Designing a minibinder against Cas2

An exposed beta strand offers backbone hydrogen bonds, but a partner can claim them only by displacing water and accommodating the oily and charged side chains nearby. That is the problem posed by this site on the CRISPR-associated endoribonuclease Cas2, and we approach it with a 66-residue minibinder. Every complex here is a computed model, and every binding outcome is a prediction rather than a measurement.

The target sequence is: MDLNGYRIMWLFVFFDLPTETKKDRRNASQFRGNLLKDGFSMMQFSVYIRHCASSESADVHEKRIHQLLPPMGKVSILRITDKQFGNIMNFWGKAEVPKAPQPTQLELF

The starting binder is: MEEEEIPIDSSDKFESIELDDDDEVSLESSENGLTIKFKKGGESFALRAIDEKNGKFSVYLYKIKE

Folding the sequences together gives this model.
């Protein structure tokens, strides 16, 4: 049994997408929309993050991003542990970055 | 000690980087963007998200030579 599979993970998605044509901008907008639908939150314009309850969950979401890639550009994903995330977020200050599963505009109780 | 950043040339549209528990990670912010520095396998790296100031945001990956 892989104990890492029960570990809370965070995915950081960095993307470098063309924006020169209307089609390029539409593709970039669609990719960002797809990230939001998959539970990612914007940290800043080209950087999105997601809390994942396990390595298996992180694998699922990473595969979905790969399937949703725009036709042009690059996408990089950094997967870190919740401990590592907590360390860096303590220095990020008061930015709008979720510390726990908080849907941005999604209702939760 | 002289610190050098070497661009990592990636021909792939998609990269995935997973850190181990003992890998270090830190975040730096600036007026022009965000940098995440991390150690993996004894080597240091920087992922930089940059506002190019022409409506485009670029992402670069560097290996940090120590």
């Amino acid at each position: 049994m892989d104990l890492n599979g029960y570990r809370i993970m965070w995915l950081f998605v960095f993307f470098d997408l063309p924006t020169e044509t209307k089609k390029d901008r539409r593709n970039a907008s669609q990719f960002r929309g797809n990230l939001l639908k998959d539970g990612f939150s914007m940290m800043q314009f080209s950087v999105y993050i997601r809390h994942c309850a396990s390595s298996e969950s992180a694998d699922v979401h990473e595969k979905r991003i790969h399937q949703l890639l725009p036709p042009m550009g690059k996408v990089s994903i950094l997967r870190i542990t919740d401990k590592q995330f907590g360390n860096i977020m303590n220095f990020w200050g008061k930015a709008e970055v979720p510390k726990a599963p908080q849907p941005t505009q999604l209702e939760l109780f | 000690m002289e610190e050098e950043e070497i661009p990592i040339d990636s021909s792939d549209k998609f990269e995935s980087i997973e850190l181990d528990d003992d890998d270090e990670v830190s975040l730096e912010s600036s007026e022009n963007g965000l940098t995440i520095k991390f150690k993996k396998g004894g080597e240091s790296f920087a992922l930089r998200a940059i506002d190019e100031k022409n409506g485009k945001f670029s992402v670069y990956l560097y290996k940090i030579k120590e």

At the outset, the binder's second strand pairs with the target's backbone at Val75, Ile77 and Arg79, while its later strands cover target residues including Phe14, Leu78 and Ile88. All substitutions are in the binder, and we compare each variant with the best design so far, which we call the reference.

We begin with Thr35 to Ser, in the fourth strand, and the predicted effect is positive. Neither side chain makes a lasting contact with the target. Binder Leu47 newly rests against target Ser76, but the contacts offer no clear explanation. Ser35 enters the reference.

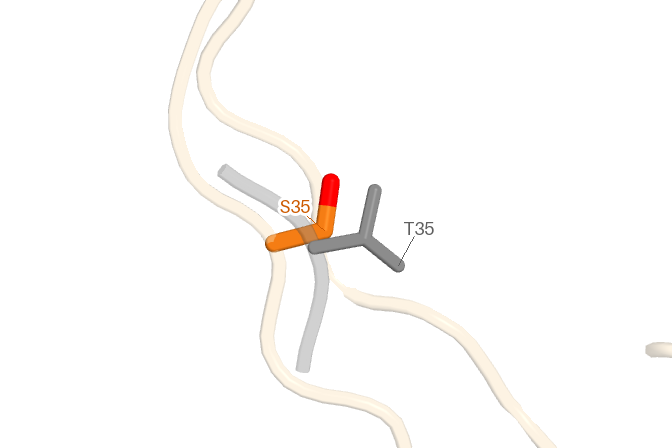
Thr35 to Ser is shown with the old side chain gray and the new one orange, and no target residue, blue in other close-ups, near enough to draw. Each close-up shows one of several predicted models, with close polar atoms joined by dashes; the text follows the consensus of the predictions, so the two can differ.

Next come Leu19 to Gln, Asp21 to Glu, Leu27 to Val and Ala49 to Arg, together computed to be strongly unfavorable. No reliable binding arrangement emerges. In the reference, binder Leu19, Leu27 and Ala49 cover hydrophobic target residues, including Leu78, Trp92 and Phe14 respectively, so polar or shorter replacements plausibly spoil that fit.

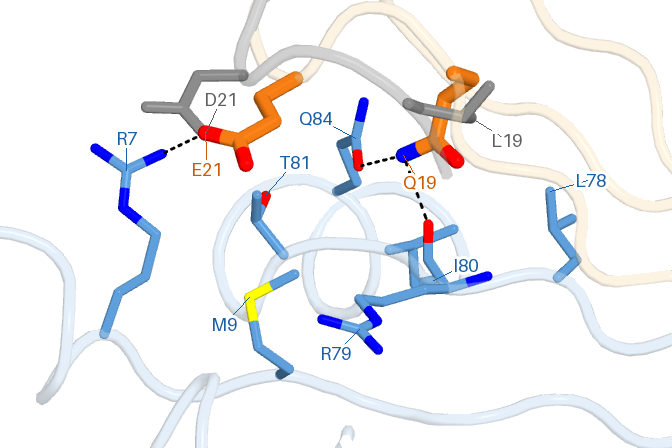
Leu19 to Gln and Asp21 to Glu appear beside target Arg7, Leu78, Ile80 and Gln84.

Phe57 to Tyr, in the sixth strand, is predicted to be neutral. Either ring lies against target Phe45 and Ser46, and the hydroxyl appears to add little. The reference keeps Phe57.

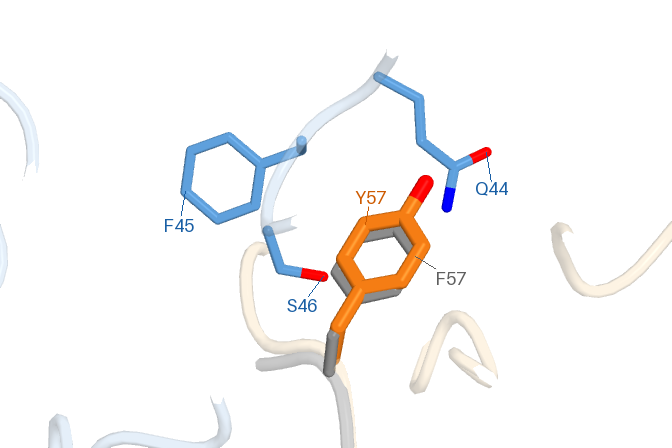
Phe57 to Tyr is shown with target Gln44, Phe45 and Ser46.

For Lys13 to Asn, Leu47 to Phe and Lys56 to Asp, the predicted effect is negative. Binder Asn13 loses lysine's hydrogen bonds to the target backbone at Pro70 and Pro71. Binder Asp56 trades a salt bridge with target Asp16 for a hydrogen bond to target Thr19. These losses may outweigh the new ring's added contact with target Leu78.

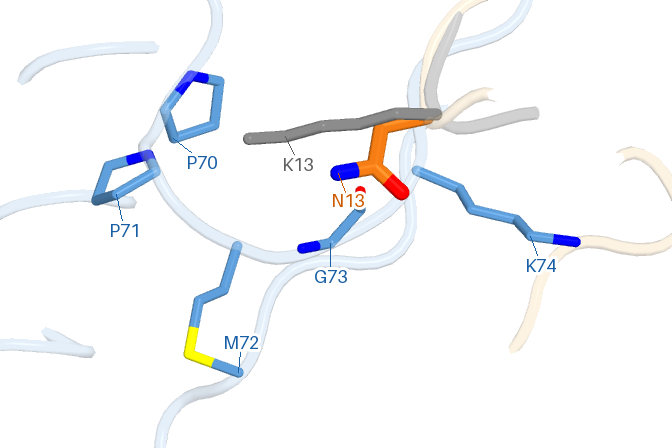
Lys13 to Asn appears beside the target loop from Pro70 to Lys74.

Now take Glu2 to Lys, Glu15 to Leu, Lys56 to Arg and Phe57 to Tyr. This variant is computed to be favorable. Binder Arg56 keeps the salt bridge to target Asp16, hydrogen bonds to the backbone of target Leu17 and leans on target Pro18, as suits its broad guanidinium group. Binder Leu15 gives up a salt bridge to target Lys74 but preserves strand pairing, Tyr57 also reaches target Gln44, and Lys2 makes no stable contact. We cannot divide the credit, and all four are carried forward.

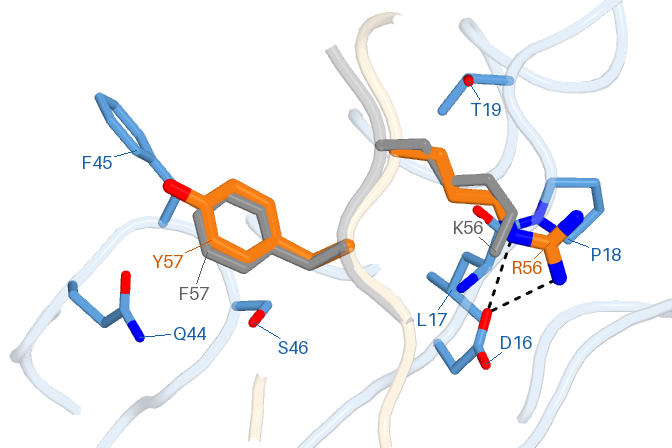
Phe57 to Tyr and Lys56 to Arg are shown with target Asp16 through Thr19 and Gln44 through Ser46.

Combining Lys13 to Gly, Phe14 to Lys, Leu34 to Lys and Leu47 to Phe has a strongly negative predicted effect. The binder's Phe14 nestles among target Ile65, His66, Leu69, Val75 and Ile77, a pocket that lysine only grazes. Binder Lys34 loses leucine's contacts with target Met43, Val47 and Trp92. Placing charges on these oily surfaces is probably costly.

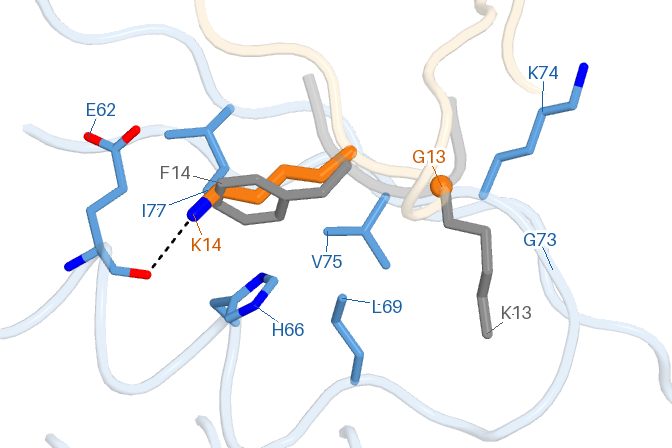
Phe14 to Lys and Lys13 to Gly appear with target His66, Leu69, Val75 and Ile77.

Arg56 to Tyr, on its own, is computed to be unfavorable. Tyrosine settles against target Thr19, abandoning the target's Asp16, Leu17 and Pro18. This isolates the value of the arginine, and suggests that a neutral ring cannot replace its charge and hydrogen bonding.

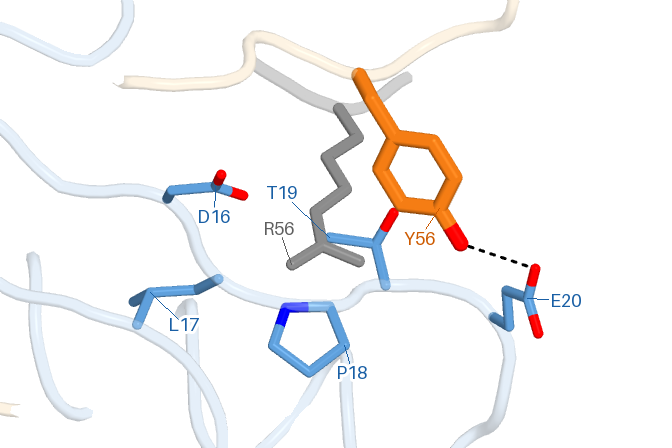
Arg56 to Tyr is shown beside target Asp16 through Glu20.

With Lys13 to Ser, Leu15 to Met, Ser16 to Tyr and Arg56 to Leu, the predicted effect is negative. Binder Tyr16 exchanges serine's hydrogen bond to target Glu62 for one to target Arg79, and Met15 behaves much like leucine. The likelier costs are the lost bonds to target Pro70, Pro71 and Asp16.

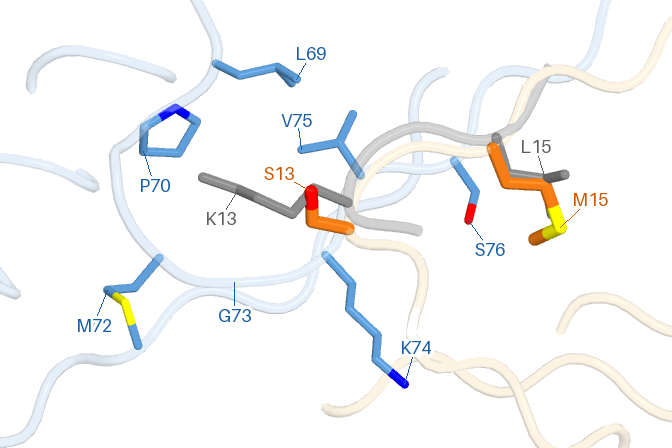
Lys13 to Ser and Leu15 to Met appear with target Pro70, Lys74, Val75 and Ser76.

The variant carrying Asp12 to Met, Leu27 to Glu, Ile36 to Tyr and Val59 to Arg is computed to be highly unfavorable. Binder Glu27 only brushes target Met43 and Ile88 and loses target Trp92. Binder Tyr36 leaves target Leu78, while Arg59 loses the backbone hydrogen bond to target Asp16. Added charge and bulk seem to disrupt a closely fitted face.

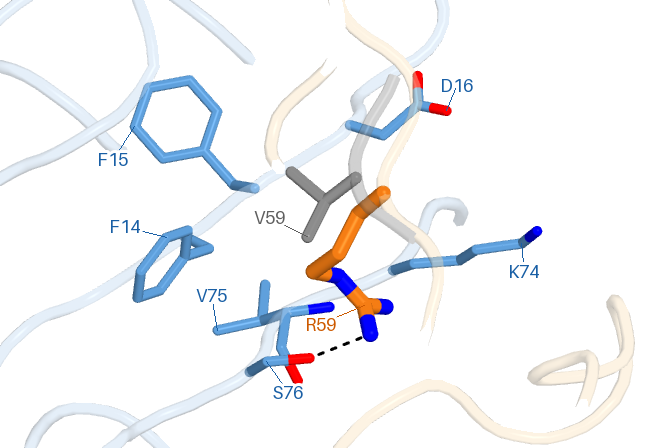
Val59 to Arg is shown with target Phe14, Phe15, Asp16 and Ser76.

Ser11 to Lys leaves the prediction essentially unchanged. Neither residue engages the target steadily from this loop, and the reference stays as it is.

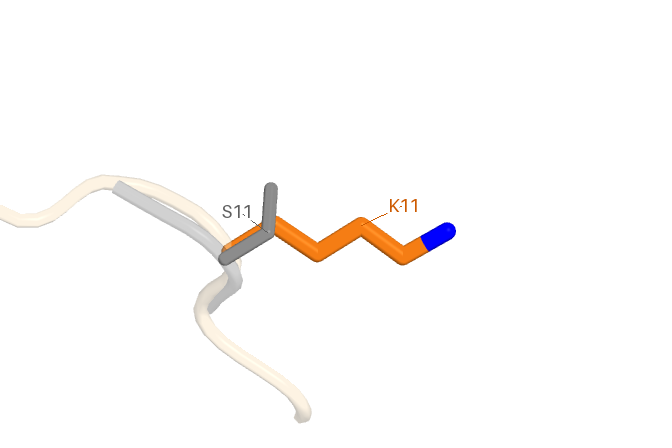
Ser11 to Lys is shown with no target residue close enough to draw.

Asp20 to Glu is computed to be neutral and is not kept. This loop position bonds to target Gln84 through its backbone, which presumably makes side-chain length unimportant.

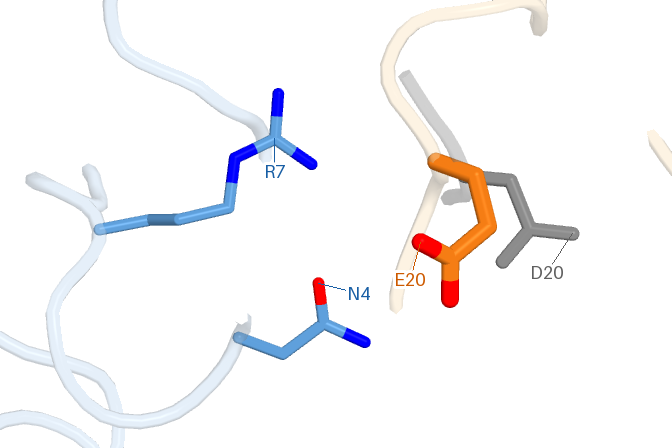
Asp20 to Glu appears near target Asn4 and Arg7.

What about Leu19 to Pro, at the end of the pairing strand? The predicted effect is negligible. Proline has no amide hydrogen and loses the backbone bond to target Arg79, yet it still covers target Leu78 and Ile80, which may be enough. Leucine stays in the reference.

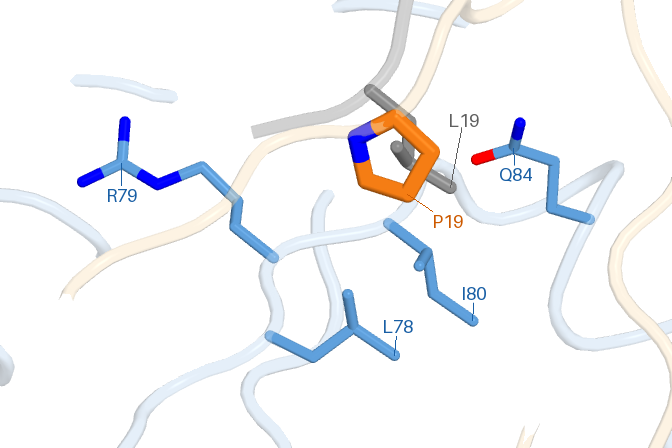
Leu19 to Pro is shown with target Leu78, Arg79, Ile80 and Gln84.

Together, Ile17 to Val, Leu19 to Lys, Ile36 to Asn and Phe38 to Val are computed to be very unfavorable. The modelled binder finds no dependable placement. All the original side chains touch target Leu78, so shrinking them or making them polar probably dismantles a hydrophobic cluster.

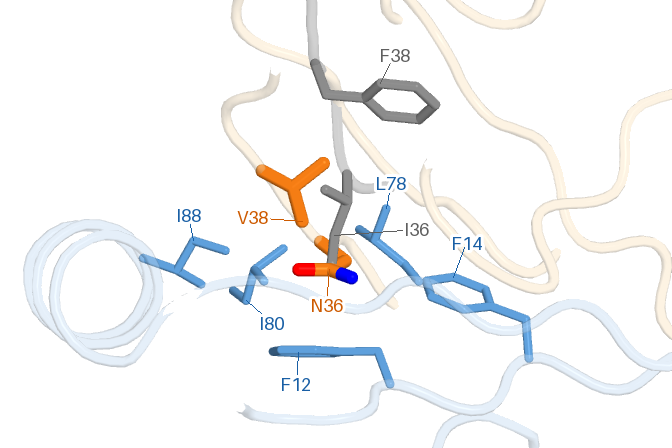
Ile36 to Asn and Phe38 to Val are laid onto the reference pose beside target Phe12, Phe14, Leu78, Ile80 and Ile88.

For Glu18 to Leu, Ala49 to Leu and Arg56 to Lys, the predicted effect is large and negative. Binder Leu49 meets target Ser46 instead of target Phe14, perhaps because it cannot fit where alanine sits. Binder Lys56 retains only the salt bridge to target Asp16, and Leu18 still touches target Arg79. Since earlier references carry Lys56, crowding at position 49 is a reasonable, unproven suspect.

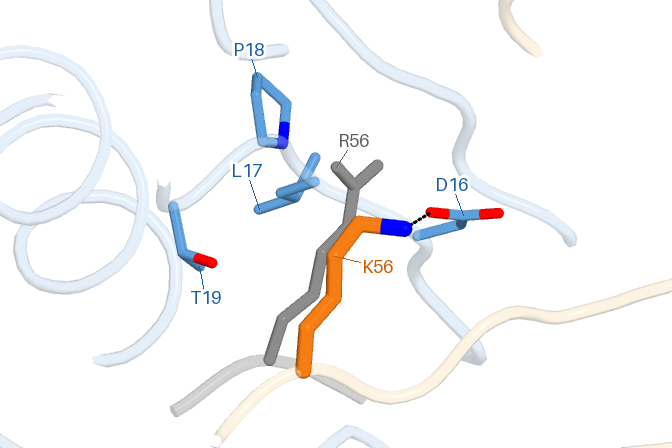
Arg56 to Lys appears with target Asp16, Leu17, Pro18 and Thr19.

Lengthening Asp21 to Glu makes no appreciable predicted difference. Either acid pairs with target Arg7, and glutamate's added backbone bond to target Gln84 brings no evident benefit. We keep aspartate.

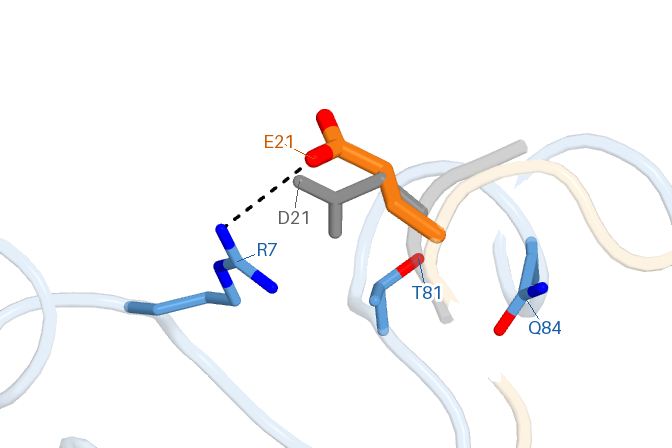
Asp21 to Glu is shown with target Arg7, Thr81 and Gln84.

Lys13 to Glu, Asp23 to Gln, Ser29 to Asp and Arg56 to Leu are jointly computed to be unfavorable. Binder Asp29 gains a hydrogen bond to target Trp92, and Gln23 keeps the backbone bond to target Gln84. That apparently cannot offset releasing the target's Pro70, Pro71 and Asp16.

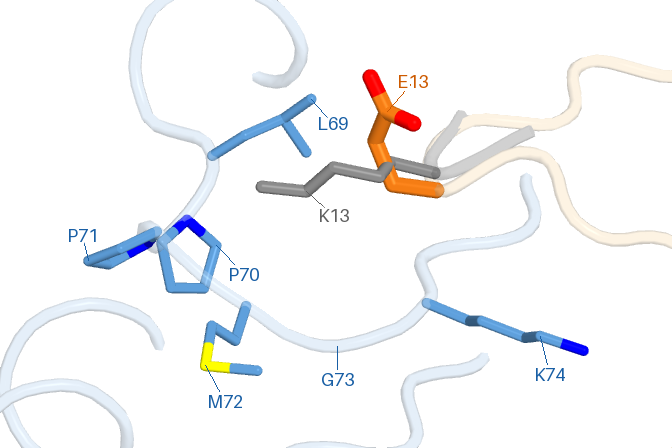
Lys13 to Glu appears beside target Leu69 through Lys74.

With Ser10 to Ile, Ser11 to Lys and Glu66 to Gln, the predicted effect is positive. Binder Ile10 keeps its backbone bond to target Lys74 and now also lies against that residue, whose long hydrocarbon stem suits a nonpolar neighbor. Binder Lys11, neutral when tried alone, only skims the same lysine, and Gln66 has no steady partner. Isoleucine is thus a plausible contributor, though untested alone. All three join the reference.

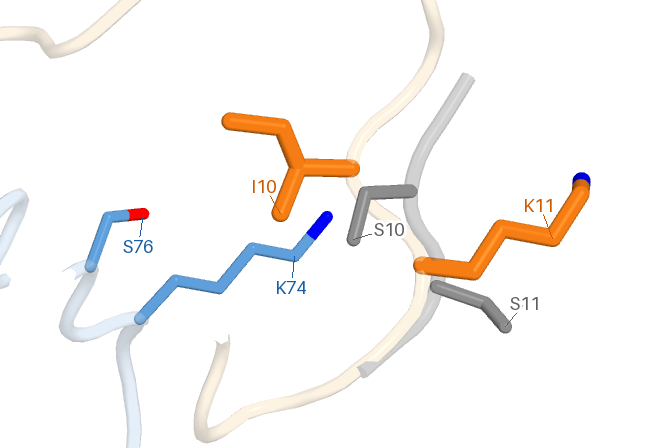
Ser10 to Ile and Ser11 to Lys are shown with target Lys74 and Ser76.

Changing Lys13 to Ser, Phe14 to Ile, Tyr57 to Ser and Val59 to Ala is computed to be unfavorable. Each smaller side chain gives something up: Ser13 loses target Pro71, Ile14 loses target Ile65 and Ile77, Ser57 loses target Phe45, and Ala59 loses target Phe15 and Asp16. The cost may well be shared.

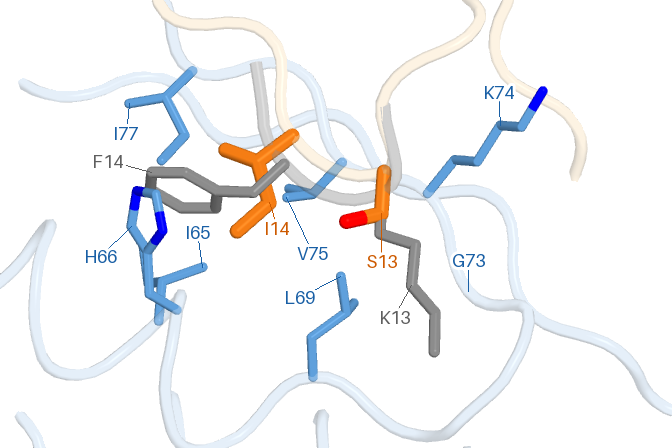
Phe14 to Ile and Lys13 to Ser appear with target Ile65, His66, Leu69, Val75 and Ile77.

The best design therefore carries Glu2 to Lys, Ser10 to Ile, Ser11 to Lys, Glu15 to Leu, Thr35 to Ser, Lys56 to Arg, Phe57 to Tyr and Glu66 to Gln. It is computed to be far more favorable than the start, with a confidently modelled interface.

Its sequence is: MKEEEIPIDIKDKFLSIELDDDDEVSLESSENGLSIKFKKGGESFALRAIDEKNGRYSVYLYKIKQ

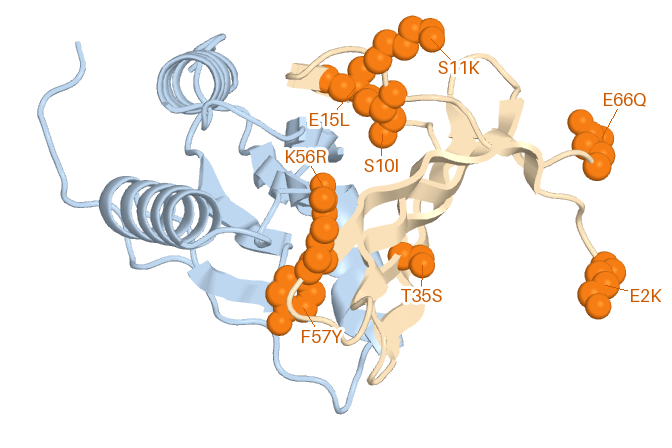
The whole final complex has the target in pale blue and the binder in pale orange, with side chains that differ from the start as orange spheres.

So what does this target want? The predictions favor a binder whose residues 13 through 19 pair with the target's strand from Val75 to Arg79, backed by a hydrophobic face. That means an aromatic ring at binder position 14, nonpolar side chains at 17, 19, 27, 34, 36 and 38, compact ones at 49 and 59, and phenylalanine or tyrosine at 57. At the rim, they favor binder Arg56 against target Asp16, binder Lys13 reaching the backbone around target Pro71, and possibly binder Ile10 against target Lys74.

They disfavor putting charge into the hydrophobic face, enlarging its small residues, trimming its rings, or removing the positive side chains at binder positions 13 and 56. Of these cautions, only the one at position 56 rests on a single substitution, and the others are inferred from changes made together.